# Recognizing an acidic surface of glutaredoxin with a nanobody

A protein surface rich in carboxylates poses an awkward chemical problem. Its charges are well solvated, and a partner that covers them must replace the water it displaces while also fitting the nonpolar groups in between. The site studied here, on a glutaredoxin from Betaproteobacteria, was of this kind, spanning an acidic helix, a neighboring strand and a short loop.

Target sequence: MAESSRARPRFTVYSRAYCHLCDDMLEALEALRGEAGFDFEAVDVDADPVLESRFGEFVPVLMHGERELARGRLDSSLVRAYLRDFG

Starting nanobody sequence: QVQLVESGGGLVQTGDSLRLSCAASGRTSRIYAMGWFRQAPGKERELVAAIERYSGRTYYADFAKGRFTISRDNAKNMLYLRMSSLKPEDTAVYYCAANRPLGDPTKEERYDYWGQGTQVTVSS

Backbone model:
Amino acid sequence: MAESSRARPRFTVYSRAYCHLCDDMLEALEALRGEAGFDFEAVDVDADPVLESRFGEFVPVLMHGERELARGRLDSSLVRAYLRDFG
Amino acid sequence: QVQLVESGGGLVQTGDSLRLSCAASGRTSRIYAMGWFRQAPGKERELVAAIERYSGRTYYADFAKGRFTISRDNAKNMLYLRMSSLKPEDTAVYYCAANRPLGDPTKEERYDYWGQGTQVTVSS
Repeated sequence: MAESSRARPRFTVYSRAYCHLCDDMLEALEALRGEAGFDFEAVDVDADPVLESRFGEFVPVLMHGERELARGRLDSSLVRAYLRDFG
Repeated sequence: QVQLVESGGGLVQTGDSLRLSCAASGRTSRIYAMGWFRQAPGKERELVAAIERYSGRTYYADFAKGRFTISRDNAKNMLYLRMSSLKPEDTAVYYCAANRPLGDPTKEERYDYWGQGTQVTVSS
């Protein structure tokens, strides 16, 4: 039974509805998840005025905690390098 | 466009279990959420359960909690609903639905694509 301490990192994609760049990033992350050890979720910046103020002009923004990994377009090689070096 | 085809409905007895399946085809890569809705005769269609594509977070109507389980297989583009401890009041047409825009997956009006439905009848 797996324990909790080295669970897969969970990334957050700050997004909005009807955003083609956001959809592209989510699709690219879904494809990359099949090859790399992470989970992710989409967060609607328009549901929270704090998030809209911080991220709204820049969506999609890929974050791991407070660390920005990408914005606009996903560079899968940078994510893979992050995962190798993370830890 | 997205096509949804439900299967697995039928006539069962009170207390039985049944698994519904929904095959999704077409442009499925942009689906944010999928869900099951049901409509009994003379009633409005209502949410049964929903699941977010990327996070896997699930949502259940109160009547479904503890008895029904929604799940998905993204590699096969399949959505499932396992129903247990079935009761006559679960008799309804069950619909698979898919939502492309990011938003609240429990809201029927957020769903753009619908299957034709599969009948579930639970006898006493």

Residues are numbered sequentially along each chain, not by an antibody convention. All structures and changes in affinity described here were computed, and none was confirmed by experiment.

The target's helix presented D23, D24, L26, E27, E30 and R33, its strand ran from F40 to D44, and its loop carried R16, A17 and Y18. The nanobody faced the helix with CDR1, spanned helix and strand with CDR2, and reached the loop with CDR3. Each variant was made from, and compared with, the best design at that point, called the reference.

## Variant 1: Y32Q

Y32Q in CDR1 lowered predicted affinity sharply. The tyrosine had only grazed target A42, yet with glutamine no reliable binding pose emerged. So light a contact did not explain so large a loss, and the starting design remained the reference.

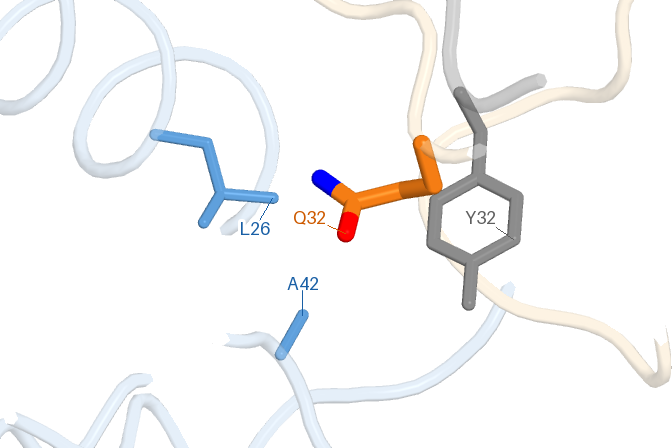
Binder edit Y32Q near target L26 and A42, with the old side chain in gray, the new one in orange and target residues in blue. These views use one predicted model apiece and draw its polar contacts as dashes; the text goes by what most predictions agree on, which may be fewer bonds.

## Variant 2: R53K and Y54T

With R53K and Y54T together in CDR2, predicted affinity fell steeply. Binder R53 had lain at the fringe of target R33, whereas Y54 had rested against L26, E30 and F40 and shared a backbone hydrogen bond with R33. The variant could not be placed with confidence and was dropped. Threonine offers much less surface than an aromatic ring, a plausible cause, although the two edits were not separated.

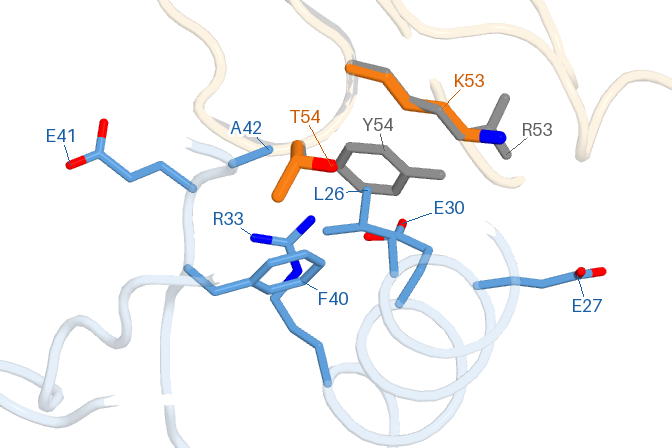
R53K and Y54T, laid onto the reference pose, near target L26, E30, R33 and F40.

## Variant 3: S55I and L102I

Combining S55I in CDR2 with L102I in CDR3 brought a large fall in predicted affinity. Binder S55 had sat against target E41, and L102 against S15, R16 and D44. Each edit introduced a side chain branched close to the backbone, but with no dependable pose to inspect, this variant could not show which mattered. The pair was set aside.

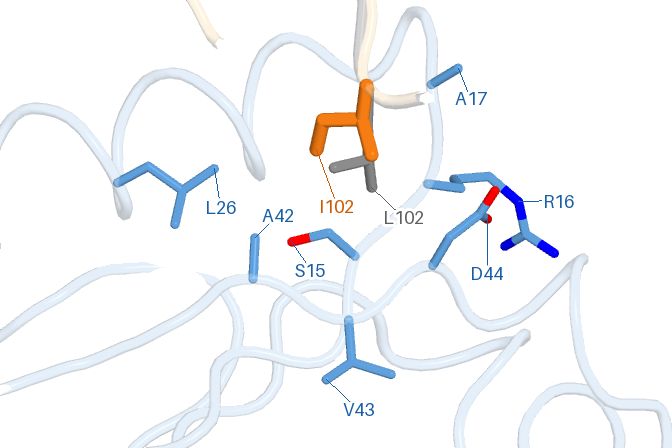
L102I, laid onto the reference pose, with target S15, R16, A17 and D44.

## Variant 4: R30T

Predicted affinity fell when R30T was made in CDR1. The arginine had packed against target D23 and formed salt bridges with D23, D24 and E27, and without it the pose became uncertain. A long side chain ending in a broad, positive guanidinium group suits clustered carboxylates. Threonine probably lacked both the reach and the charge, and R30 was retained.

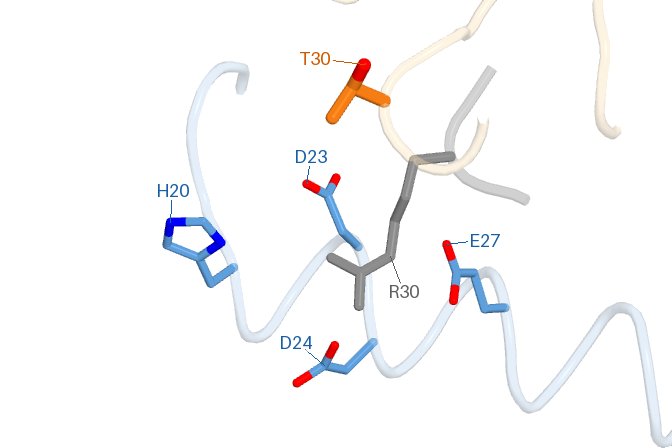
R30T beside target H20, D23, D24 and E27.

## Variant 5: S55I

S55I alone cut predicted affinity heavily. The serine's contact with target E41 gave way to an unresolved pose, suggesting that a bulky, branched hydrocarbon fitted poorly beside this carboxylate. The edit was rejected. It was also sufficient to account for the result of variant 3, which left the effect of L102I open.

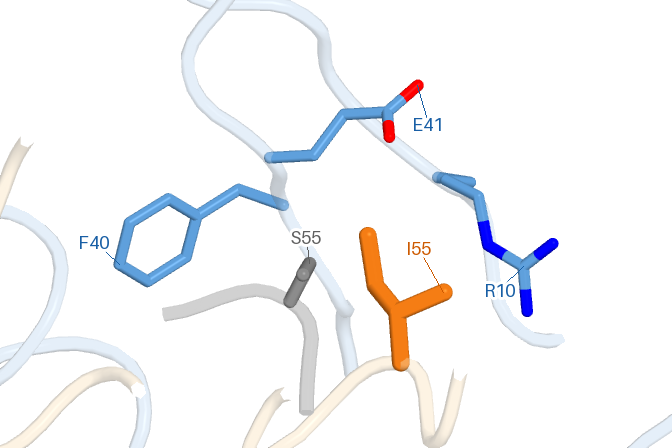
S55I next to target R10, F40 and E41.

## Variant 6: S29K and L102I

S29K in CDR1, paired with L102I, raised predicted affinity. Binder K29 only brushed target E27, as the serine had, though it brought positive charge near the acidic helix. I102 kept the leucine's contacts with target S15, R16 and D44 and added A17, A42 and V43, while binder P101 also came to rest on A17.

Leucine and isoleucine are isomers, so the broader contact pointed to a better match of shape between the target's loop and strand. Neither edit was tested alone, however, and the credit belonged to the pair. This variant became the reference.

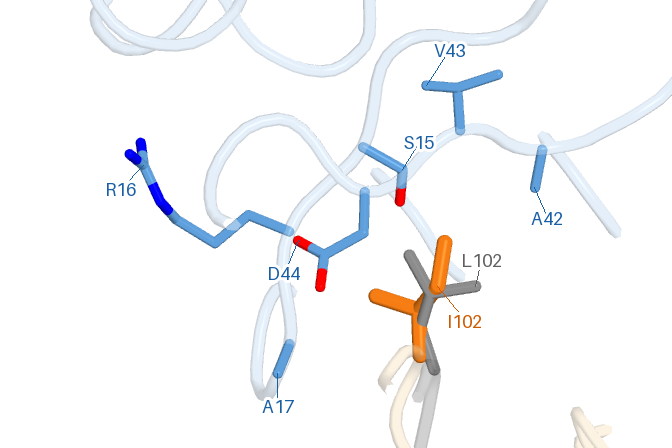
L102I among target S15, R16, A17, A42, V43 and D44.

## Variant 7: S55I

On the new reference, S55I again sent predicted affinity far down. Serine still lay against target E41, and isoleucine again left no trustworthy pose. The gains elsewhere had not offset the apparent mismatch, so serine stayed.

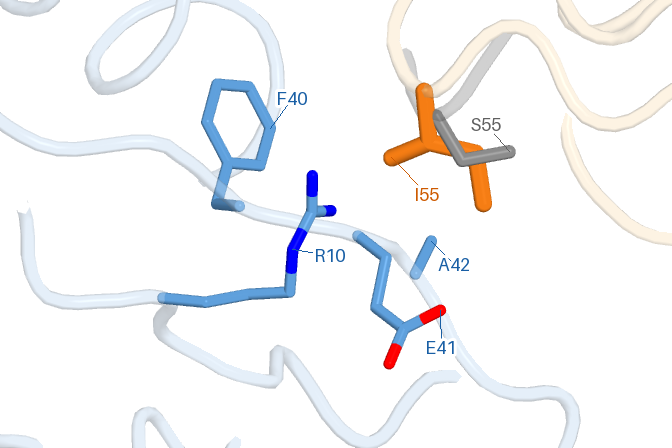
S55I, laid onto the reference pose, near target R10, F40, E41 and A42.

## Variant 8: D104N

D104N in CDR3 left predicted affinity essentially unchanged. Neither aspartate nor asparagine made persistent contact with the target. Removing a negative charge might be expected to help against an acidic partner, but this one was perhaps too remote to matter. The edit was not carried forward.

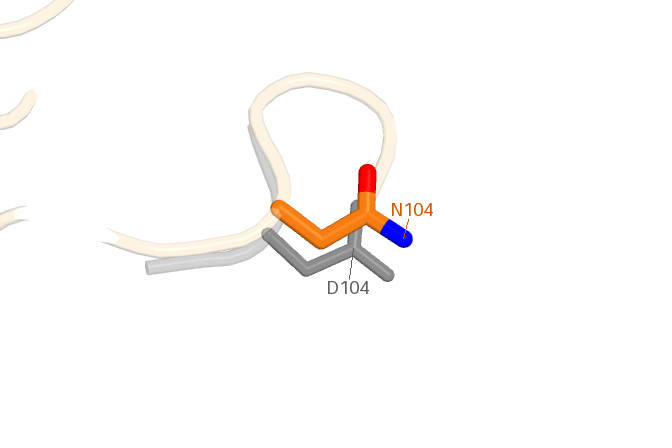
Binder edit D104N, with no target residue close enough to be drawn.

## Variant 9: Y54N

A steep drop in predicted affinity followed Y54N. In this reference, the binder's tyrosine packed against target L26, E30 and F40, hydrogen-bonded to E27 and kept its backbone bond with R33. Asparagine yielded no credible pose and was discarded. Its amide can form hydrogen bonds, but probably could not replace the ring's broad contact with leucine and phenylalanine.

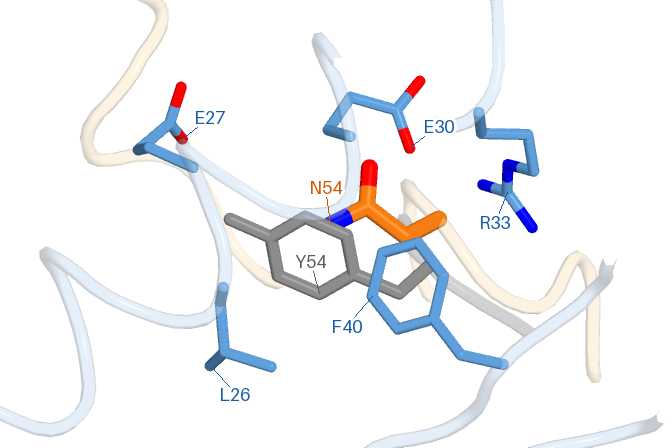
Y54N, laid onto the reference pose, with target L26, E27, E30, R33 and F40.

## Variant 10: Y54I

Y54I also lowered predicted affinity greatly. The tyrosine's contacts around target L26 and F40 were again replaced by an uncertain pose, even though isoleucine is strongly hydrophobic. Nonpolar character alone thus seemed insufficient, and the ring's flat shape, its reach or its hydroxyl was probably needed. Y54 was kept.

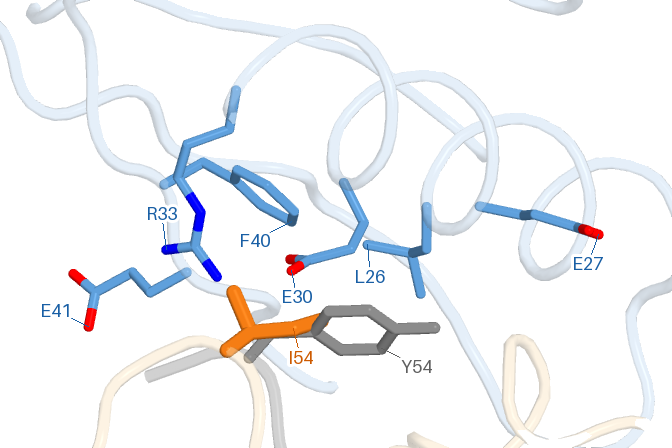
Y54I facing target L26, E27, E30, R33 and F40.

## Variant 11: S55N

With S55N, predicted affinity fell. Where serine had packed against target E41, asparagine made only glancing contact with R10, F40 and E41. Target E27 also changed partners, losing a salt bridge with binder R53 and the hydrogen bond with Y54 while gaining a salt bridge with R30. The larger side chain may have shifted CDR2 in this setting, and the reference stood.

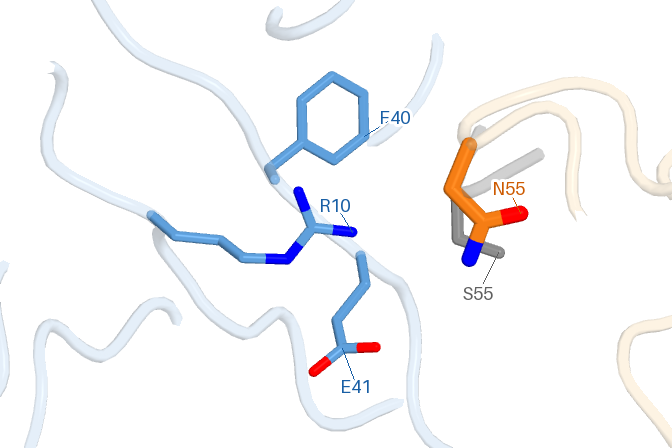
S55N alongside target R10, F40 and E41.

## Variant 12: P101S and G103D

P101S and G103D, both in CDR3, together caused a large fall in predicted affinity. The proline had lain against target A17 and Y18, and the glycine had just reached D44. The variant had no well-defined pose and was abandoned. Serine gave up a rigid nonpolar ring, while aspartate could have put one carboxylate beside another, and either change might have been responsible.

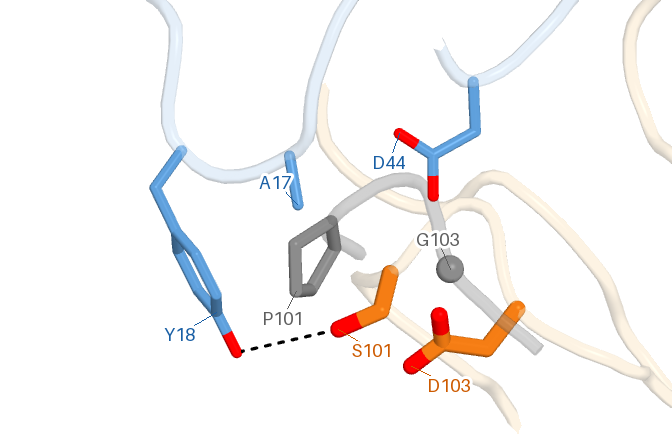
P101S and G103D near target A17, Y18 and D44.

## Variant 13: Y32K

Predicted affinity rose with Y32K. In place of the tyrosine's marginal contact with target A42, lysine formed a salt bridge with D23 and packed against L26. Both parts of the side chain appeared useful, the methylene groups meeting the leucine and the ammonium group meeting the aspartate. The shorter, neutral glutamine of variant 1, tested on the starting design, could not have made that salt bridge. Y32K joined the reference.

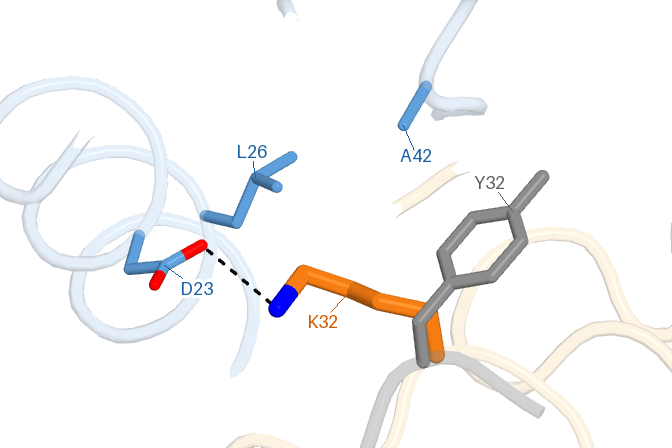
Y32K with target D23, L26 and A42.

## Variant 14: N99R

N99R in CDR3 produced a further rise in predicted affinity. Neither side chain touched the target consistently, but binder R110 gained a hydrogen bond to target Y18. The effect was presumably indirect, through the conformation of CDR3 or through added positive charge facing an acidic partner. The contacts did not settle which. This variant became the reference.

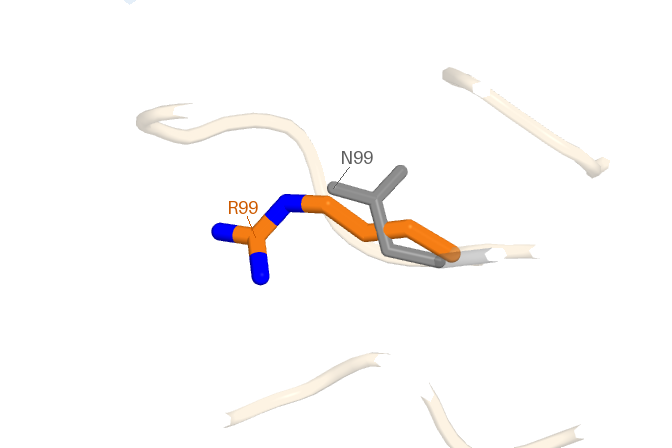
Binder edit N99R, with no target residue near enough to appear.

## Variant 15: S55N

In this background, S55N made no appreciable difference to predicted affinity. Asparagine now packed against target E41, as serine did. Comparison with variant 11 suggested that a modestly larger polar residue could be accommodated, depending on the rest of the interface. Since it offered no advantage, serine was retained.

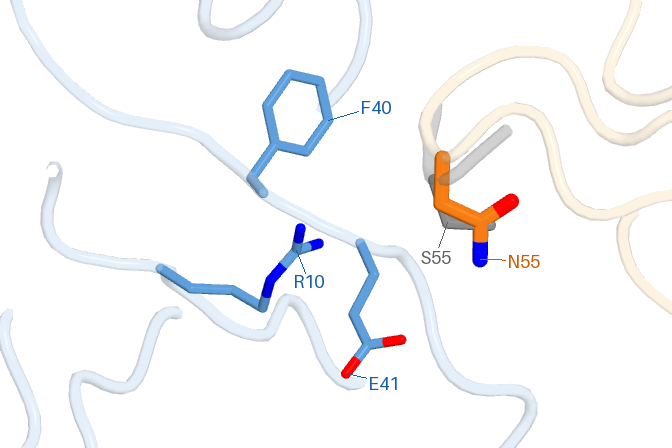
S55N at target R10, F40 and E41.

## Variant 16: S55E and R57W

Predicted affinity fell a long way with S55E and R57W in CDR2. Binder S55 had rested on target E41, while R57, which formed a salt bridge with E41 in the starting design, no longer made steady contact. No convincing pose was found, and the pair was rejected. Repulsion between the new glutamate and E41 was a likely contributor, but could not be separated from the exchange of a positive arginine for a bulky tryptophan.

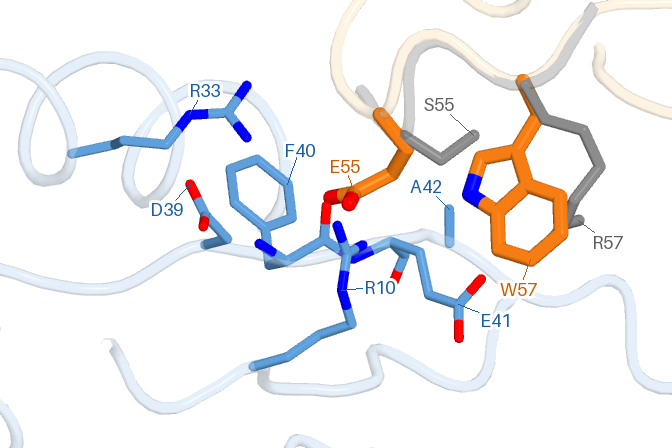
S55E and R57W, laid onto the reference pose, near target R10, D39, F40 and E41.

## Variant 17: Y54S

Y54S reduced predicted affinity drastically. Tyrosine had still packed against target L26, E30 and F40, with its backbone bond to R33, whereas serine gave no settled pose. A hydroxyl without the ring apparently could not cover this patch, and the reference was unchanged.

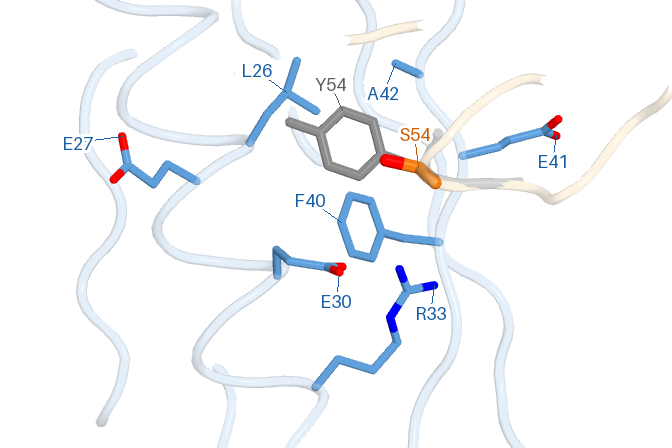
Y54S, laid onto the reference pose, with target L26, E30, R33 and F40.

## The resulting design

The best design was variant 14, carrying S29K, Y32K, N99R and L102I. Its predicted affinity was far above that of the starting nanobody, and its interface was modelled with confidence.

Final nanobody sequence: QVQLVESGGGLVQTGDSLRLSCAASGRTKRIKAMGWFRQAPGKERELVAAIERYSGRTYYADFAKGRFTISRDNAKNMLYLRMSSLKPEDTAVYYCAARRPIGDPTKEERYDYWGQGTQVTVSS

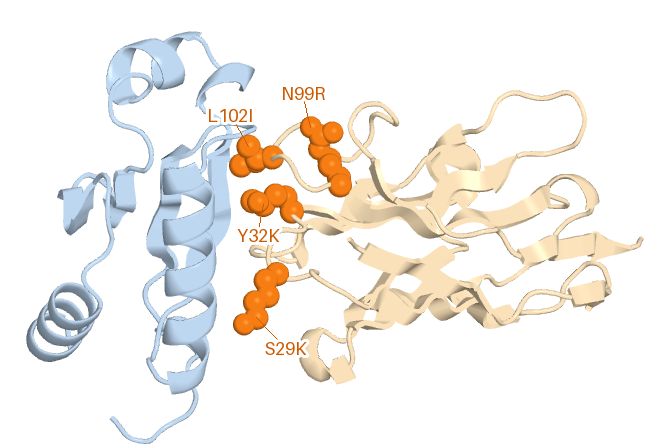
The whole final complex, with the target in pale blue, the binder in pale orange and the side chains that differ from the start as orange spheres.

## What this target asks of a binder

The predictions favored long, positive side chains opposite the acidic helix. Binder R30 paired with target D23, D24 and E27, K32 engaged D23 and L26, and K29 lay against E27 in the final model. Short or neutral replacements at positions 30 and 32 fared poorly. Away from direct contact, charge was a less reliable guide, since N99R helped and D104N did not.

In CDR2, the predictions favored tyrosine at position 54, over target L26, E30 and F40, and every smaller replacement, polar or aliphatic, lost heavily. Position 55, beside target E41, was best served by a small, neutral, polar residue. Asparagine was at most tolerated there, isoleucine was consistently disfavored, and glutamate was suspect, though tested only in combination.

In CDR3, the favored arrangement placed P101 against target A17 and Y18, I102 between the target's loop and strand, and R110 in a hydrogen bond with Y18. The evidence for positions 101 and 102 came from paired edits and was less specific. Overall, the predictions favored keeping these close-fitting residues and avoiding new acidic groups beside target E41 and D44.